Fitting a helical minibinder to the surface of RelE

A binder at this site had to cover hydrocarbon side chains set among lysines, an arginine and acidic groups. Burying nonpolar surface is generally favorable, but burying a charge without a partner is costly, and here the two kinds of chemistry lay side by side. The target was RelE, the mRNA-degrading endonuclease of a RelBE toxin-antitoxin system from Mucilaginibacter.

Target sequence: MNNRVEVSPEFIRDIKPLAKKYHSLKESVDNLQRQLIENPFLGDSYGSGIFKVRLADKSKGGGKSGGVRVLYYHLEKTSTGIVILLTNIYTKSELGTISKKDAVKQLDDIIREYKSDNVVKNGW

The starting binder had 65 residues and met the target with two helices: SEYAEILEVIYRVQLSYFKELLAKLEEMKKNPGNYSEEEIKETEKEIKKYEKPAKFYEKAIKENQ

Nothing here was measured: the structures were predicted, and each effect came from comparing modelled interfaces. Every variant was made from the current lead, the best design up to that point, and judged against it. Residues belong to the binder unless marked as the target's.

The first variant, I10M, changed a first-helix isoleucine that rested against target V7 and V29. The modelled interaction got weaker, and the variant could not be placed reliably on the target. Methionine is also hydrophobic, so the compact, branched shape of isoleucine may have mattered.

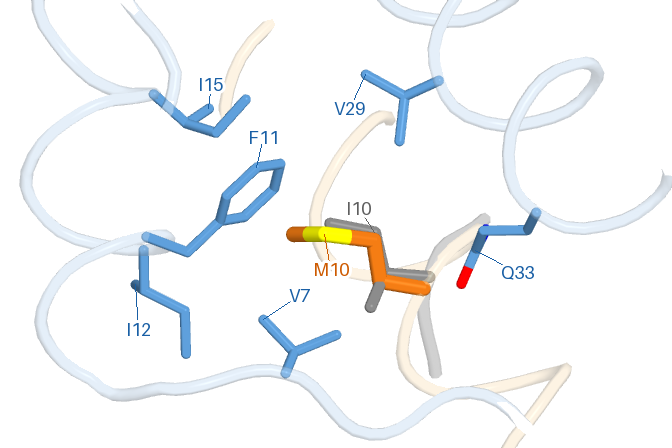
I10M near target V7, F11 and V29, with the old side chain gray, the new one orange and target residues blue. The close-ups each come from a single predicted structure, whose polar contacts are dashed; the discussion ignores those that don't recur across predictions.

E42T replaced a second-helix glutamate that had no consistent partner on the target. Predicted binding was essentially unchanged, and the starting design remained the lead. The threonine also stayed clear of the interface, which probably explains the indifference, although I10 picked up a contact with target F11.

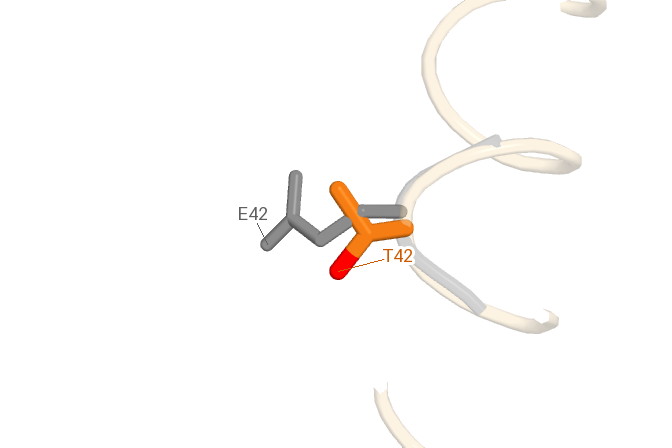
E42T, with no target residue close enough to be drawn.

Next came V9H, Y11L, Y17D and A60L together. V9 had lain against target K26 and D30, and Y17 against target R4, while Y11 and A60 made no regular contact. The combination was predicted to destabilize the complex severely, and no dependable binding arrangement emerged. Altering both contact residues was a plausible cause, but the effects could not be separated.

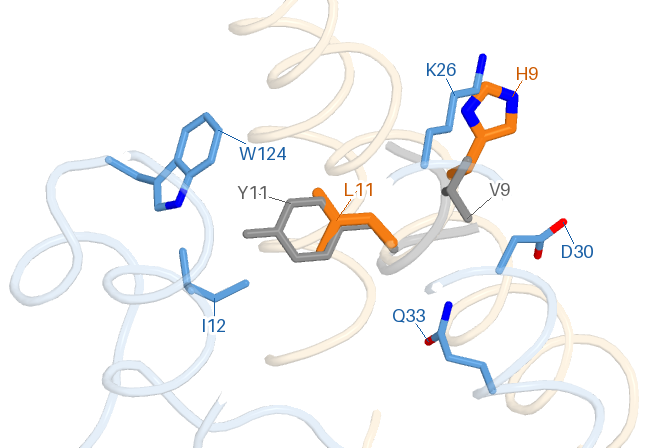
V9H and Y11L, with target I12, K26, D30 and Q33.

I6V shortened a first-helix residue surrounded by target I15, A19, L25, K26 and V29. The modelled interaction got stronger, making this the current lead. Valine kept all those neighbors except target A19, which E2 now touched. Removing one carbon while keeping the branched shape may have let the helix settle more comfortably.

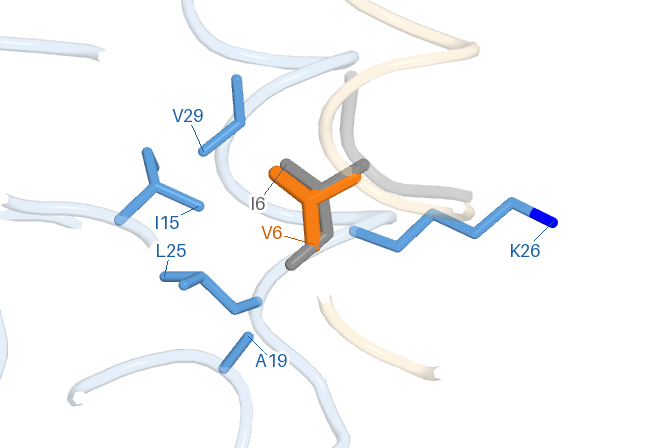
I6V among target I15, A19, L25, K26 and V29.

In L7Q, a leucine touching target I12 became a polar glutamine. This was predicted to impair binding, and the change was dropped. The binder adopted a different pose, with Q7 against target K26 and hydrogen bonded to target D30. That new bond apparently did not make up for losing the original hydrophobic fit.

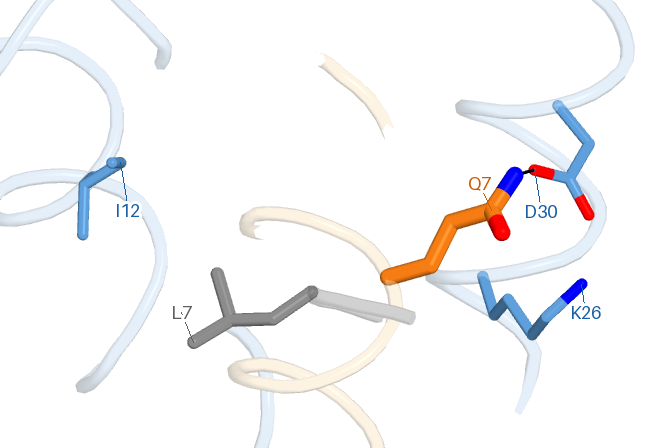
L7Q with target I12, K26 and D30.

K49L removed a second-helix lysine that leaned on target W124 and sat near the like charge of target R4. The modelled complex became less stable. Leucine only grazed target N122, so any relief from charge repulsion seems to have been outweighed by the lost contact with the tryptophan.

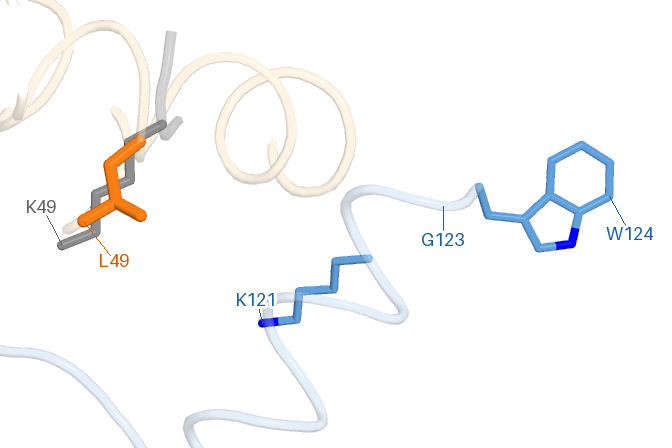
K49L with target K121, G123 and W124.

Y3Q replaced a tyrosine that lay along target I15 and K16 and hydrogen bonded to the backbone of target I12. Predicted binding fell sharply. Glutamine kept only the contact with target K16, and V6 moved toward target A19, losing target L25 and V29. The tyrosine probably helped hold this end of the helix in register.

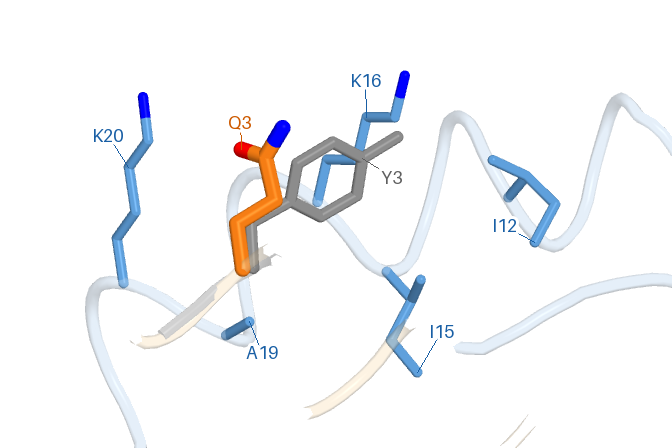
Y3Q with target I12, I15, K16 and A19.

Y57F removed the hydroxyl from a second-helix tyrosine with no persistent target contact. It was predicted to stabilize the complex and was carried forward alongside I6V. F57 nestled against target V7, I12 and W124, presumably because the ring could enter these nonpolar surroundings without burying a hydroxyl. Elsewhere, I10 gained contact with target I12, and K49 was no longer close to target R4, though Y17 lost a hydrogen bond to that arginine.

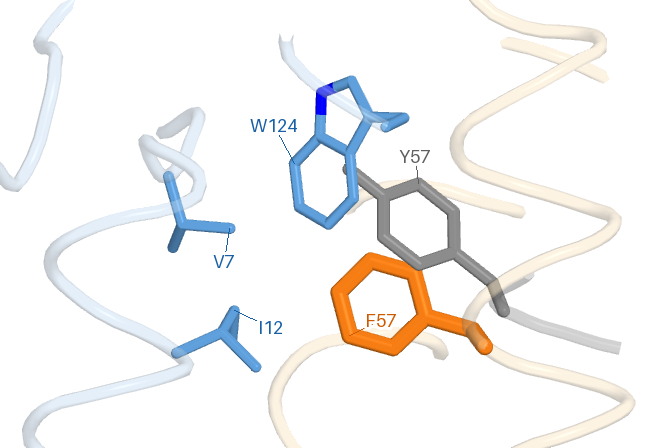
Y57F with target V7, I12 and W124.

Y3E put a negative charge in place of the ring that still lay against target I15 and K16. The modelled interaction got much weaker, with no trustworthy placement of the binder. A nearby lysine might seem a natural partner for glutamate, but the position probably depended more on the ring's packing than on charge.

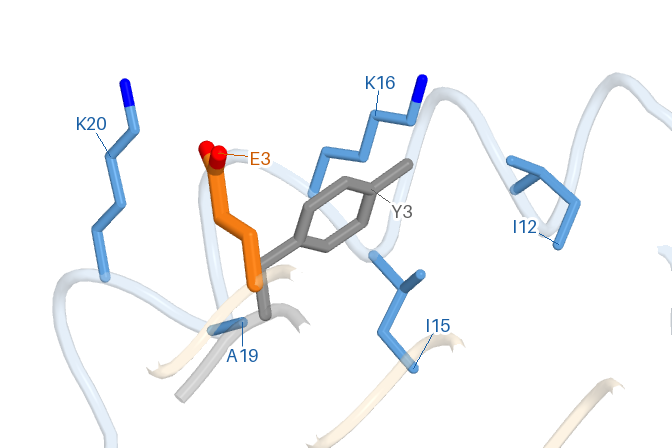
Y3E with target I12, I15, K16 and K20.

Q14M changed a first-helix glutamine that touched target E6 and hydrogen bonded to the backbone of target V5. A large loss of binding was predicted, and the pose became uncertain. Methionine has similar reach but lacks the amide, so it probably left a backbone group on the target's strand without a partner.

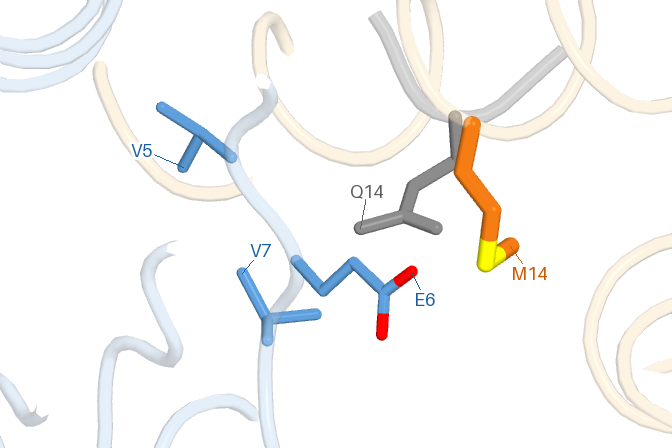
Q14M beside target V5, E6 and V7.

E2D, E5D, K52R and P53V were made together. E2 had touched and hydrogen bonded to target H23, and E5 had rested on target K26. K52 had contacted target V120 and K121, bonding to the latter's backbone, and P53 had touched target W124. The set was predicted to improve binding, and all four changes entered the current lead.

D2 kept the bond to target H23 and reached target A19, D5 stayed on target K26, R52 retained only target V120, and V53 had no lasting contact. Elsewhere, Y3 regained its bond to the backbone of target I12, while K49 formed a salt bridge with target E6 and a hydrogen bond to target Y114. Replacing proline may have made the second helix more regular, but no single change could be credited.

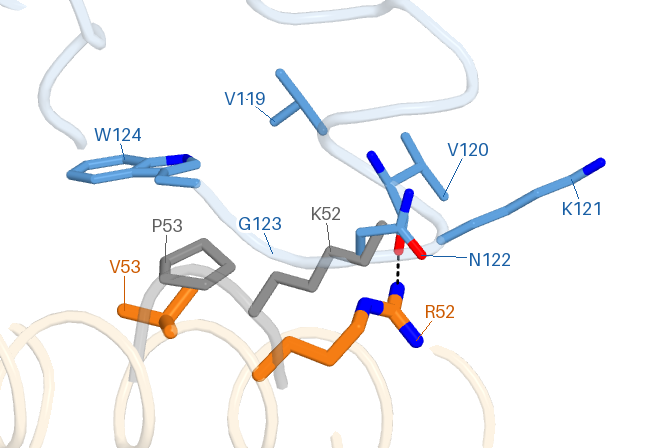
K52R and P53V with target V120, K121 and W124.

Another variant combined Y3R, L7M, Y17F and F56L. Y3 had its contacts with target I12, I15 and K16, L7 touched target I12, Y17 bonded to target R4, and F56 lay against target I12 and W124. The modelled complex was greatly destabilized and had no reliable geometry. Disturbing several neighbors of target I12 at once may have been responsible.

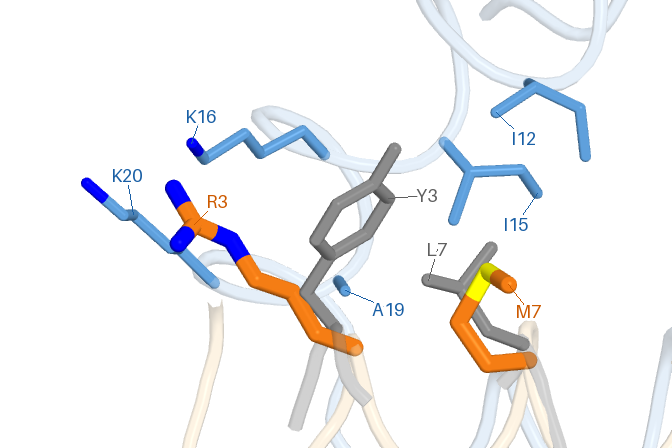
Y3R and L7M with target I12, I15 and K16.

V6A, I10L, V13A and R52H followed as a group. V6 had contacted target I15, L25, K26 and V29, and I10 target V7 and V29; V13 had touched target Q33, and R52 target V120. Together they were predicted to impair binding heavily. L10 kept its neighbors and added target F11, and H52 stayed on target V120, but the alanines only brushed the surface and Y3 lost its backbone bond. The smaller side chains probably left the interface underfilled.

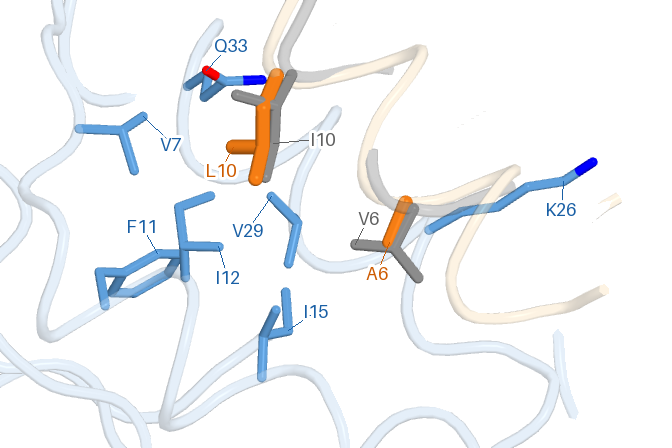
I10L and V6A with target V7, F11, I15 and V29.

D2E, I10D, Y17Q and E46L altered, respectively, the contacts with target A19 and H23, the packing against target V7 and V29, a hydrogen bond to target R4, and a salt bridge to that same arginine. The modelled interaction weakened drastically, leaving no credible pose. Placing a carboxylate among valines and removing the salt bridge were both likely costs, though neither was tested alone.

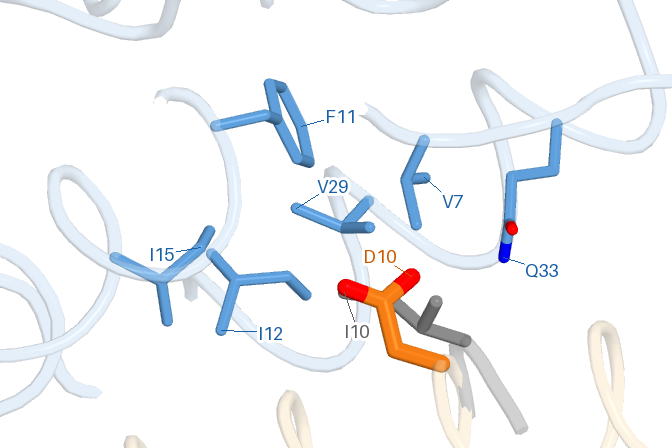
I10D with target V7, F11 and V29.

F56I exchanged the second-helix ring that touched target I12 and W124 for a branched aliphatic side chain. This was predicted to destabilize the complex substantially. The binder shifted, and I56 found no stable partner. Hydrophobicity alone seemed insufficient, perhaps because isoleucine lacked the ring's reach and flat face.

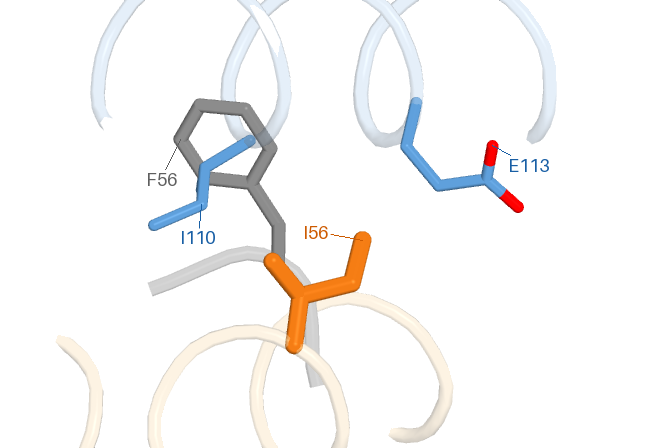
F56I with target I110 and E113.

Y3W offered a larger aromatic group where tyrosine lay on target I15 and K16 and bonded to the backbone of target I12. Predicted binding was much poorer, and the binder's position was unresolved. Tryptophan may have been too broad, and its ring NH could not be expected to reproduce the geometry of the hydroxyl.

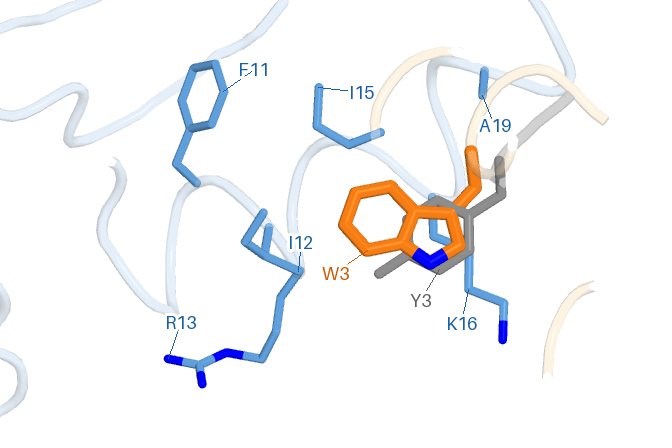
Y3W with target I12, I15, K16 and A19.

Y3H, Q14H, R52E and F56Y made up another set. Y3 and Q14 had bonded to the backbone at target I12 and V5, respectively, R52 had touched target V120, and F56 target I12 and W124. The modelled interaction got far weaker, and no convincing complex formed. Both backbone bonds were put at risk, which offered one explanation without clearing the other changes.

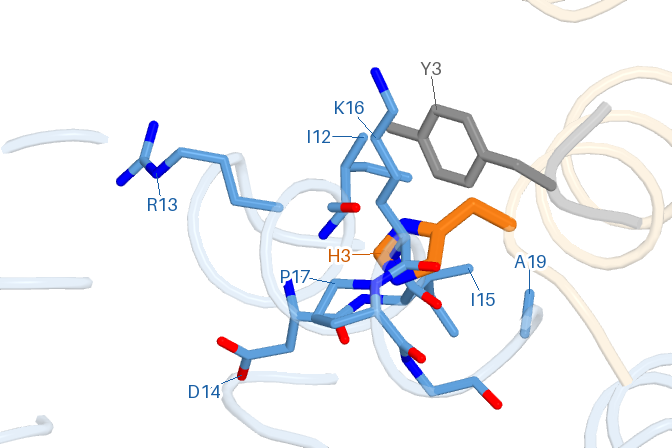
Y3H with target I12, I15, K16 and A19.

Y3I, Y17Q, Y50W and R52Y replaced the tyrosine that bonded to target I12, those that bonded to target R4 and E6, and the arginine on target V120. The variant was predicted to impair binding and was not kept. I3 touched target K16 and K20, and V6 lost target V29. Q17 stayed against target R4 but bonded to the backbone of target V5, while W50 and Y52 rested on target E6 and V120. The loss of the tyrosines' hydrogen bonds probably outweighed what the replacements supplied.

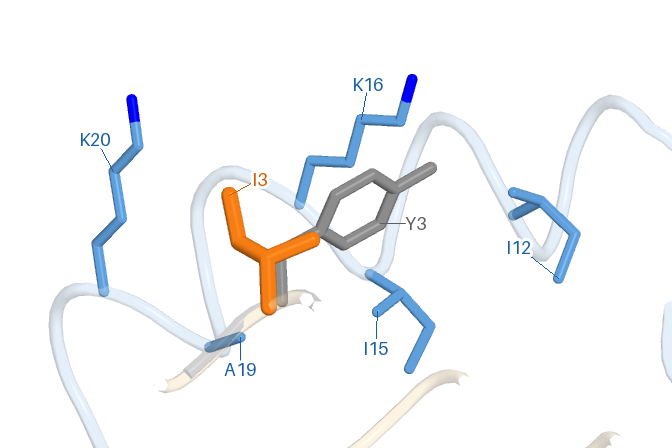
Y3I with target I12, I15, K16 and K20.

The best design overall carried E2D, E5D, I6V, K52R, P53V and Y57F. Its interface was modelled with confidence, and it was predicted to bind far better than the starting design.

Final sequence: SDYADVLEVIYRVQLSYFKELLAKLEEMKKNPGNYSEEEIKETEKEIKKYERVAKFFEKAIKENQ

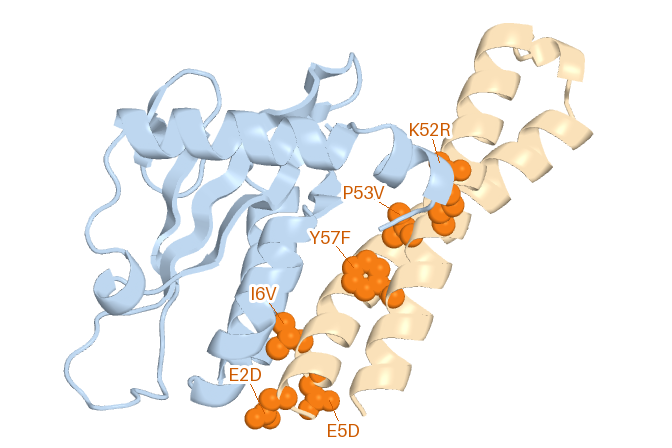
The final complex, with the target pale blue, the binder pale orange and side chains that differ from the start as orange spheres.

The predictions favor a closely fitted nonpolar center on the first helix. Valine suited position 6, among target I15, L25, K26 and V29, while leucine at 7 covered target I12 and isoleucine at 10 met target V7 and V29. On the second helix, they favor phenylalanine at both 56 and 57, against target I12 and W124.

Around that center, they favor precisely placed polar groups, especially tyrosine at 3 and glutamine at 14, each bonding to the target's backbone. Lysine was preferred to leucine at 49, and in the best design it paired with target E6 and Y114. D2 bonded to target H23, Y17 and E46 engaged target R4, and Y50 bonded to target E6, although these positions were only varied in groups.

The models argue against replacing Y3, even with another aromatic residue, and against a polar side chain at 7, methionine at 10 or 14, or isoleucine at 56. With less certainty, since the changes came in combinations, they also discourage shrinking V6 and V13 to alanine or putting a charge at 10.